The starting design is a 77-residue minibinder that rests mainly its first and fourth helices against a nucleotidyltransferase domain-containing protein from a Clostridiaceae bacterium. All structures and changes in binding described here are computed, not measured.

Target sequence: MPTIEIDSRFAPKLESKLNELIRYADYLNISEIWLFGSVARGTCNAFSDIDLLILTTGNSREVSFKIELLELREEIGFPKVDIVVRTPQSISNPDYYFNTAVQRDKIVLWKRE

Starting binder sequence: NILLDLVKQLIKAETEEDQRAIVEEIFRIMGSTDTSEEFWEMMEEFERFLEGKGGDPPFDDFLNDFIKFVVRRIRRQ

The two are predicted to dock like this:
Amino acid sequence: MPTIEIDSRFAPKLESKLNELIRYADYLNISEIWLFGSVARGTCNAFSDIDLLILTTGNSREVSFKIELLELREEIGFPKVDIVVRTPQSISNPDYYFNTAVQRDKIVLWKRE
Amino acid sequence: NILLDLVKQLIKAETEEDQRAIVEEIFRIMGSTDTSEEFWEMMEEFERFLEGKGGDPPFDDFLNDFIKFVVRRIRRQ
Repeated sequence: MPTIEIDSRFAPKLESKLNELIRYADYLNISEIWLFGSVARGTCNAFSDIDLLILTTGNSREVSFKIELLELREEIGFPKVDIVVRTPQSISNPDYYFNTAVQRDKIVLWKRE
Repeated sequence: NILLDLVKQLIKAETEEDQRAIVEEIFRIMGSTDTSEEFWEMMEEFERFLEGKGGDPPFDDFLNDFIKFVVRRIRRQ
């Protein structure tokens, strides 16, 4: 696990969730896991969510379904964890603001070797 | 469960035409019981795609978010 310099309020949950996602990486065909949003930018506050992006080489609709069934997002408690599923093809398109914002701000937490 | 079956069909659907039809059916079924702001926001976004005015994110990414939304509703029931 890479050492990541983020607000200490968020680091324990981030580390725990990252490890959990890595355990599912083969099942979900995950190629990369990115941190983005205000925690990644260093502009977060006490009410911020942890925003994770999963790049999958599998069927992203199926991965989205499985993430919900496995309850990998954290909707209750602090900090909440939101997980966005994308494909390498989708996220690389610069015509969409979301893509350019995430690519600019991302911290790559894990990448399949 | 009819919604679960439709989500499974949506996962397998290979054409945008089929995907749109399945999303429409899911909205029709959920519309009798879901009055949340999130539901209406998702329906508005889908209607923009039908009108050729879809935005950020693109339709394929919308489908990912939509599936998460629907499965959450199934779990709460």

Both helices surround target F65. Helix 4 also makes polar contacts with target S60, R86 and several glutamates, while the preceding loop lies against target Y96. Residues below are the binder's unless assigned to the target.

## Design 1

V7A/D61K/D65I replaces a valine touching target F65 and two aspartates paired with target R86. The predicted effect on affinity is severely detrimental, and no reliable bound arrangement emerges. Exchanging both salt bridges for a nearby positive charge is plausibly costly, although the substitutions cannot be separated.

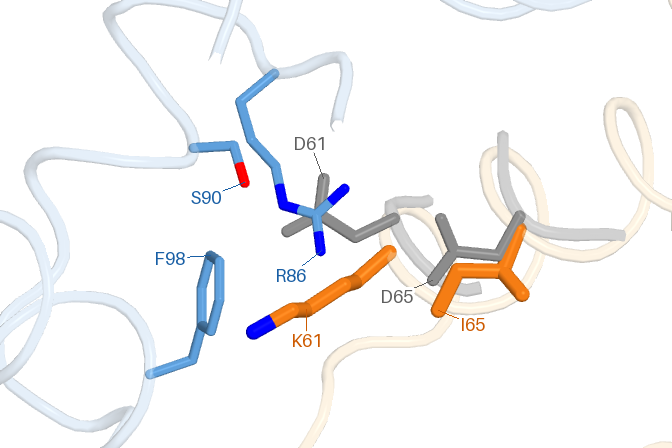
D61K/D65I overlaid on the earlier pose near target R86, S90 and F98, with old side chains gray, new ones orange and target residues blue. Throughout, dashed lines are the polar contacts of just the one model drawn; some don't hold up in repeat predictions, and the text doesn't count them.

## Design 2

I67L alters a helix 4 residue lying against target R61, S64 and F65. As a result, predicted affinity is lost. Leucine keeps only the contact with target R61, suggesting that branching matters here as well as hydrophobicity.

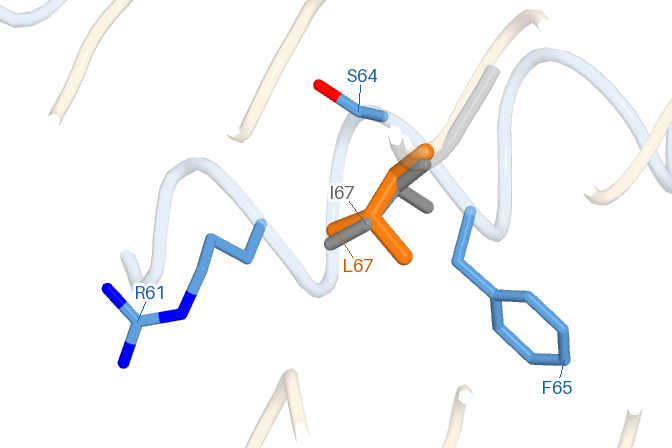
I67L beside target R61, S64 and F65.

## Design 3

L4K/N64D/R72Q changes a leucine on target F65, an asparagine hydrogen-bonded to target S60, R61 and V85, and an arginine paired with target E68 and E75. Modelled binding deteriorates sharply, leaving no convincing complex. Among several possible causes, aspartate cannot donate hydrogen bonds as asparagine does.

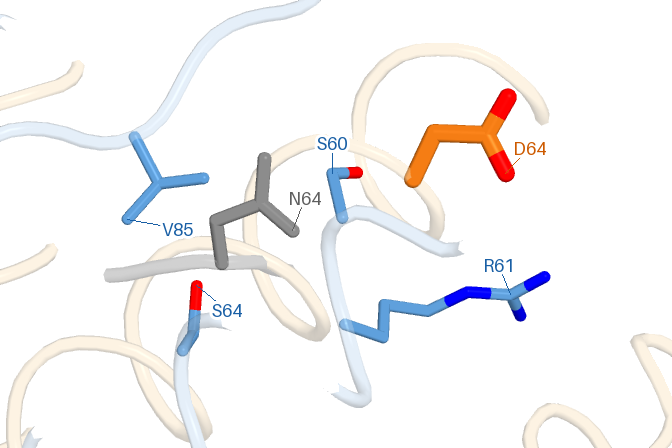
N64D overlaid on the earlier pose near target S60, R61, S64 and V85.

## Design 4

L63R replaces a helix 4 leucine touching target R61. The prediction flags little change in affinity. Arginine preserves that contact, perhaps because its long aliphatic stem can pack even with like charges nearby. The substitution is not retained.

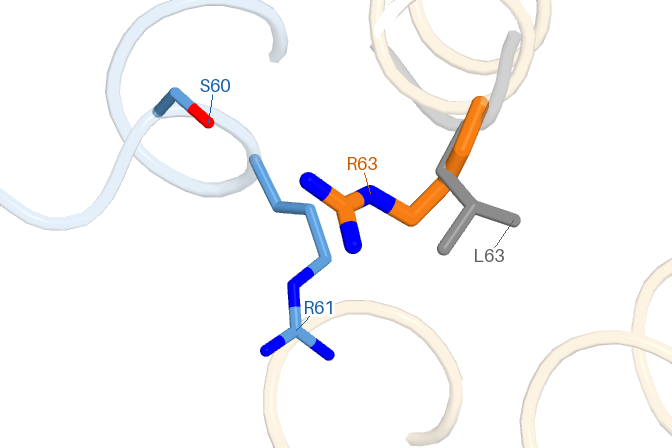
L63R beside target S60 and R61.

## Design 5

A13Q enlarges a loop residue whose backbone hydrogen-bonds to target R61. The computed verdict is strongly detrimental. The bond survives, while contacts shift elsewhere: K8 and K53 gain some, and D56 loses some with target Y96 and Y97. These changes do not clearly explain so large a penalty.

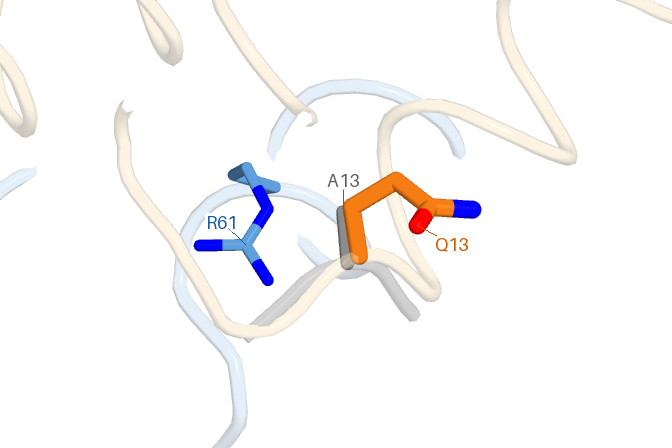
A13Q beside target R61.

## Design 6

N64Q lengthens the helix 4 amide that bonds to target S60 and the backbone of target R61 and V85. The expected effect on affinity is detrimental. Glutamine still touches target S60 but makes none of these bonds, and D65 loses its salt bridge. The extra methylene probably overshoots closely spaced partners.

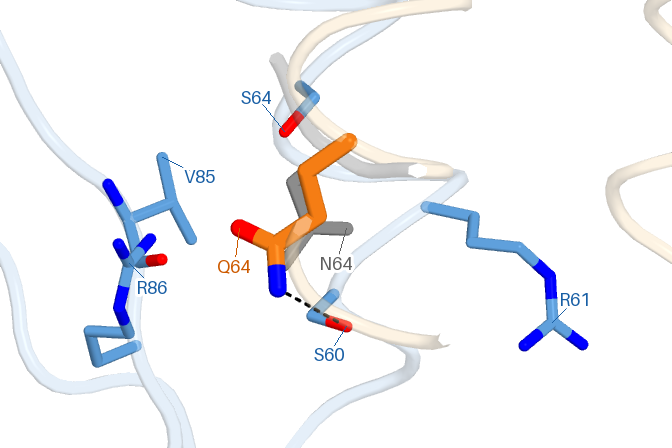
N64Q among target S60, R61, S64, V85 and R86.

## Design 7

D61E extends the helix 4 acid that engages target R86 and S90. Predicted affinity falls as a result. Glutamate still pairs with target R86, but the hydrogen bond to target S90 and the D65 salt bridge disappear. Charge alone is apparently insufficient without the shorter reach of aspartate.

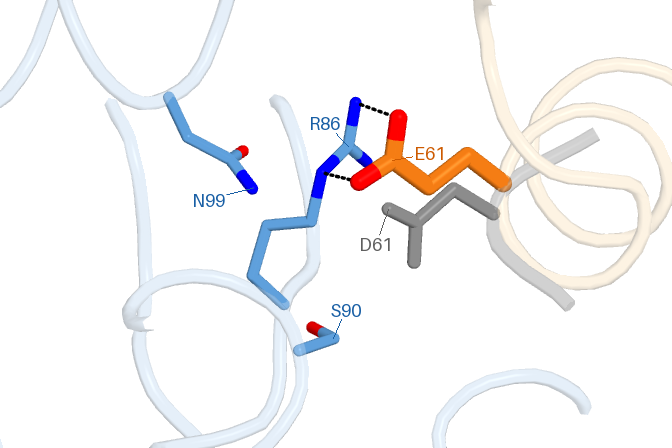
D61E near target R86, S90 and N99.

## Design 8

V71P replaces a valine resting on target F65 and E68. Modelled binding deteriorates greatly, and the binder cannot be placed with confidence. Proline lacks the backbone amide hydrogen needed within a helix and probably distorts helix 4.

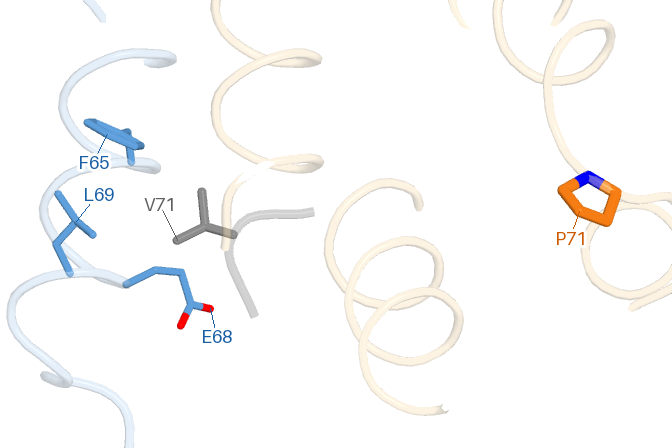
V71P overlaid on the earlier pose near target F65, E68 and L69.

## Design 9

L4F/D56E/D61E enlarges residues contacting, respectively, target F65, the target's Y96 to F98 segment, and target R86 and S90. The prediction flags a large affinity loss. F4 additionally reaches target L69 and E56 keeps its partners, but E61 misses target S90, D65 loses its salt bridge, and K68 releases the backbone of target I83. D61E, unfavorable alone, probably contributes.

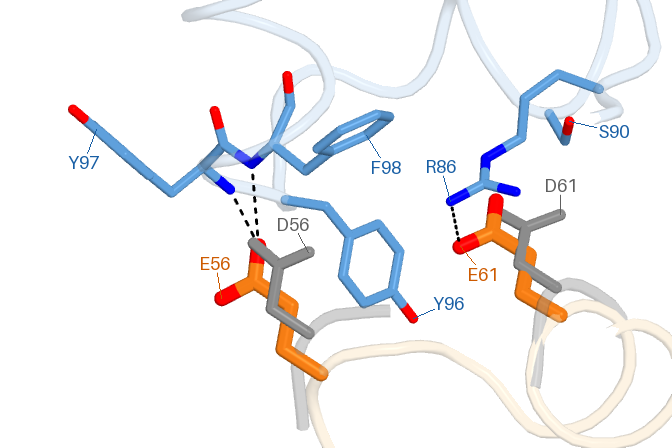
D56E/D61E near target R86, S90, Y96, Y97 and F98.

## Design 10

I11V/G55S/I67H changes two isoleucines that both touch target R61 and F65, and a loop glycine grazing target Y96. The computed verdict is strongly detrimental, with no dependable binding geometry. Polar histidine may suit the hydrophobic patch poorly, though its effect is not isolated.

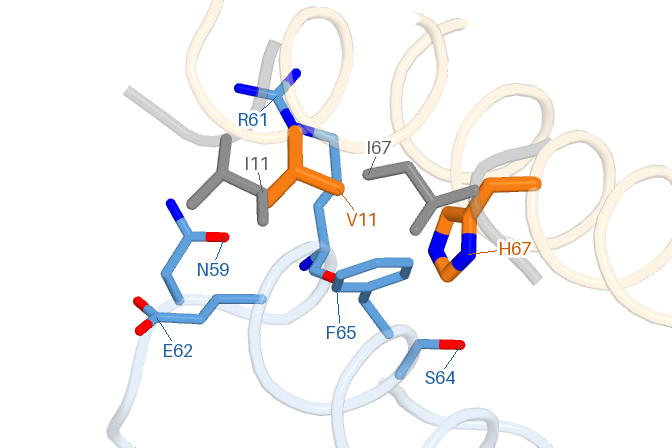
I11V/I67H near target N59, R61, E62, S64 and F65.

## Design 11

N64T shortens the side chain bonded to target S60, R61 and V85. The predicted effect on affinity is beneficial, and this design replaces the start as the current lead. Threonine keeps the hydrogen bond to target S60, packs against target S60 and V85, and bonds through its backbone to target S64. Set against glutamine, this suggests a site suited to a compact, neutral, polar residue.

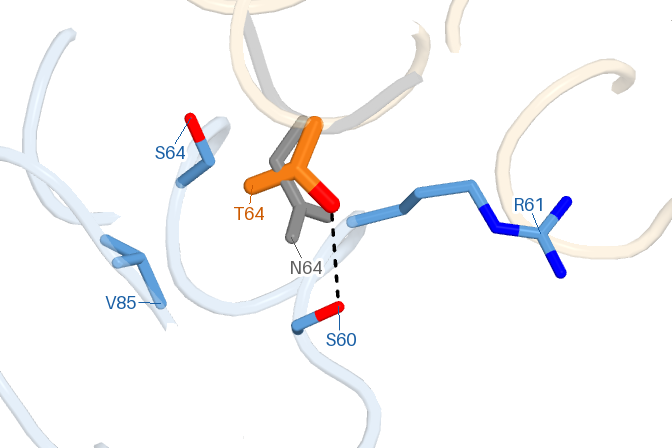
N64T among target S60, R61, S64 and V85.

## Design 12

V7A/D61G/R75L alters the valine on target F65, the aspartate at target R86 and S90, and an arginine now paired with target E68 and E71. As a result, much predicted affinity is lost, and no credible complex forms. Removing packing and salt bridges together probably weakens several anchors at once.

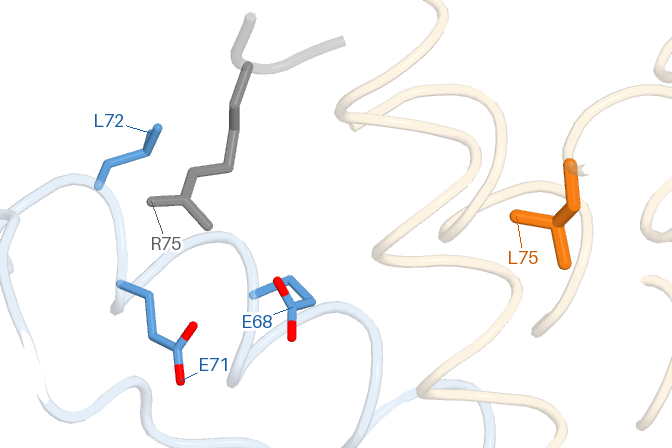
R75L overlaid on the earlier pose near target E68, E71 and L72.

## Design 13

L4V/V71E/R75F changes two residues covering target F65, along with that same arginine. Modelled binding deteriorates severely, and the binder's placement becomes uncertain. A glutamate near target E68, combined with the loss of a positive charge, may make this acidic stretch repulsive.

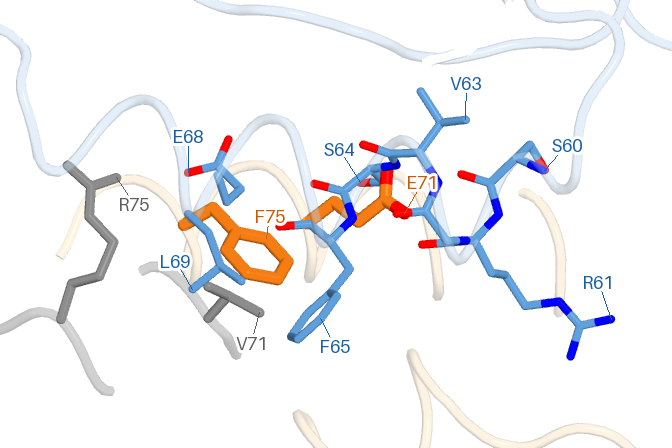
V71E/R75F overlaid on the earlier pose, with target residues including F65, E68 and L69.

## Design 14

Q19N shortens a helix 2 residue that only brushes target R61. The prediction flags essentially unchanged affinity, so the current lead stands. N19 hydrogen-bonds to target R61, and D60 and R76 gain salt bridges, but A13 loses its bond to target R61. The gains and loss may offset each other.

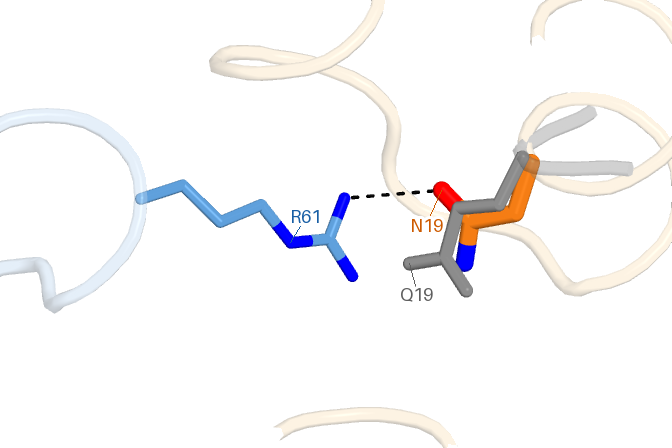
Q19N beside target R61.

## Design 15

D65T removes a helix 4 carboxylate paired with target R86. The computed verdict is detrimental. Threonine finds no lasting partner, and neighboring T64 loses its bond to target S60 and its packing against target V85. The salt bridge may therefore help seat this turn of the helix.

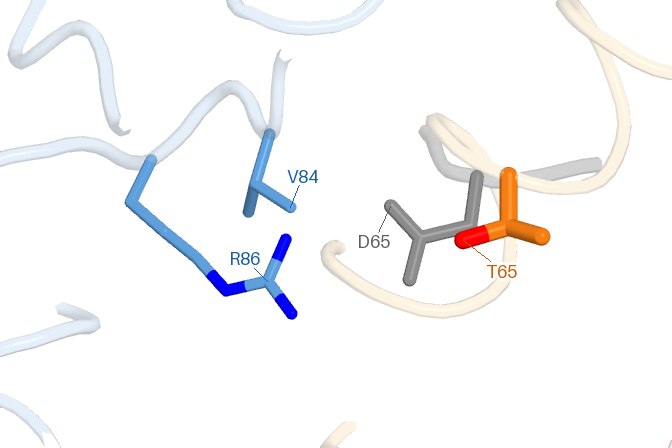
D65T near target V84 and R86.

## Design 16

I11V/Q19M/P57L changes the isoleucine on target R61, E62 and F65, the glutamine skimming target R61, and a loop proline marginally touching target R86 and Y96. The expected effect on affinity is beneficial, and all three join N64T in the current lead. V11 keeps the isoleucine's contacts, M19 settles against target R61, L57 remains peripheral, and K8 reaches target F65, although D56 loses contacts. Methionine may suit the arginine's aliphatic stem, but the gain can be assigned only to the combination.

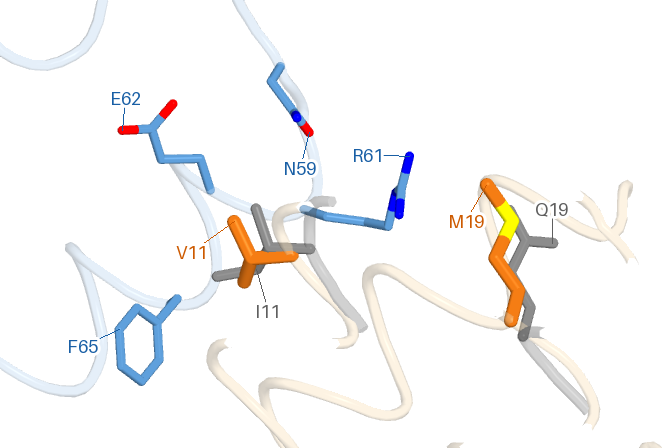
I11V/Q19M near target N59, R61, E62 and F65.

## Design 17

M19T/P58F/R75S replaces the methionine on target R61, a loop proline on target Y96, and the arginine paired with target E71. Predicted affinity is lost as a result. F58 still meets target Y96, but T19 and S75 scarcely reach the target. Lost packing and the missing salt bridge are both plausible causes.

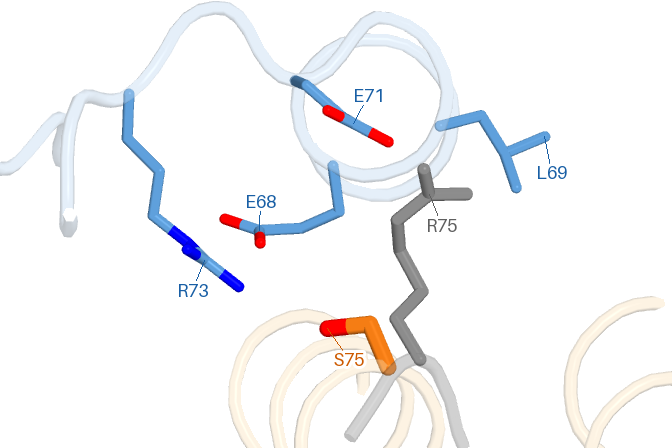
R75S near target E68, L69, E71 and R73.

## Design 18

D60N neutralizes a helix 4 aspartate with no persistent target contact. Modelled binding deteriorates greatly. Asparagine likewise finds no partner, yet the binder shifts, breaking the bond from K68 to target I83 and the contact between R72 and target R73. Direct contacts do not explain the shift.

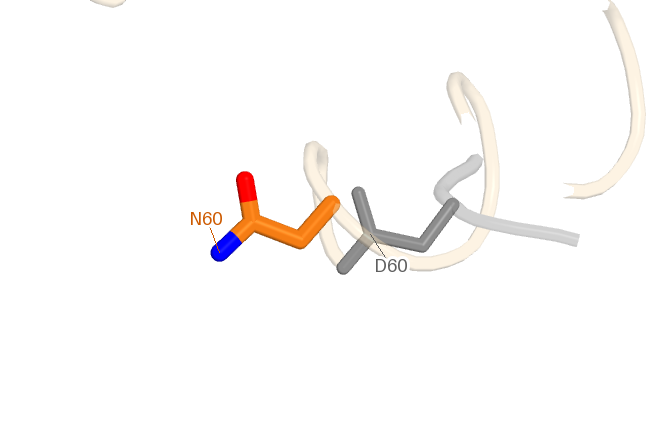
D60N with the earlier binder overlaid on the new pose and no target residue close enough to draw.

## The final design and the target's preferences

The best design overall is design 16, which carries I11V/Q19M/P57L/N64T. It is predicted to bind far better than the start, through a confidently modelled interface.

Final binder sequence: NILLDLVKQLVKAETEEDMRAIVEEIFRIMGSTDTSEEFWEMMEEFERFLEGKGGDLPFDDFLTDFIKFVVRRIRRQ

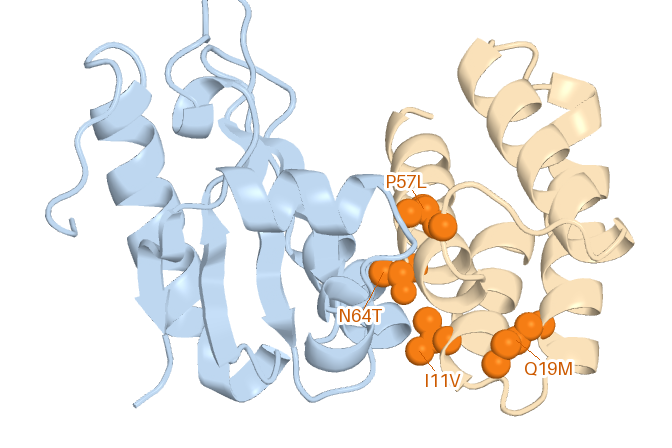
The final complex, with the target pale blue, the binder pale orange and the substituted side chains as orange spheres.

The predictions favor a hydrophobic cover for target F65, supplied by binder positions 4, 7, 11, 67 and 71, with isoleucine preferred to leucine at 67. Beside it, target R61 accepts packing from leucine or arginine at 63 and from methionine at 19, although M19, V11 and L57 are supported only as a set.

On the polar side, they favor compact threonine at 64 and aspartates at 61 and 65 facing target R86. The best design also keeps K68, R72, R75 and R76 against target D82, E71 and E75; R72 and R75 are replaced only in combinations, all unfavorable. The changes to avoid are lengthening residue 61 or 64, removing the charge at 65, and placing proline within helix 4. A13 and D60 are also best retained, since predicted binding can depend on side chains that make no steady contact with the target.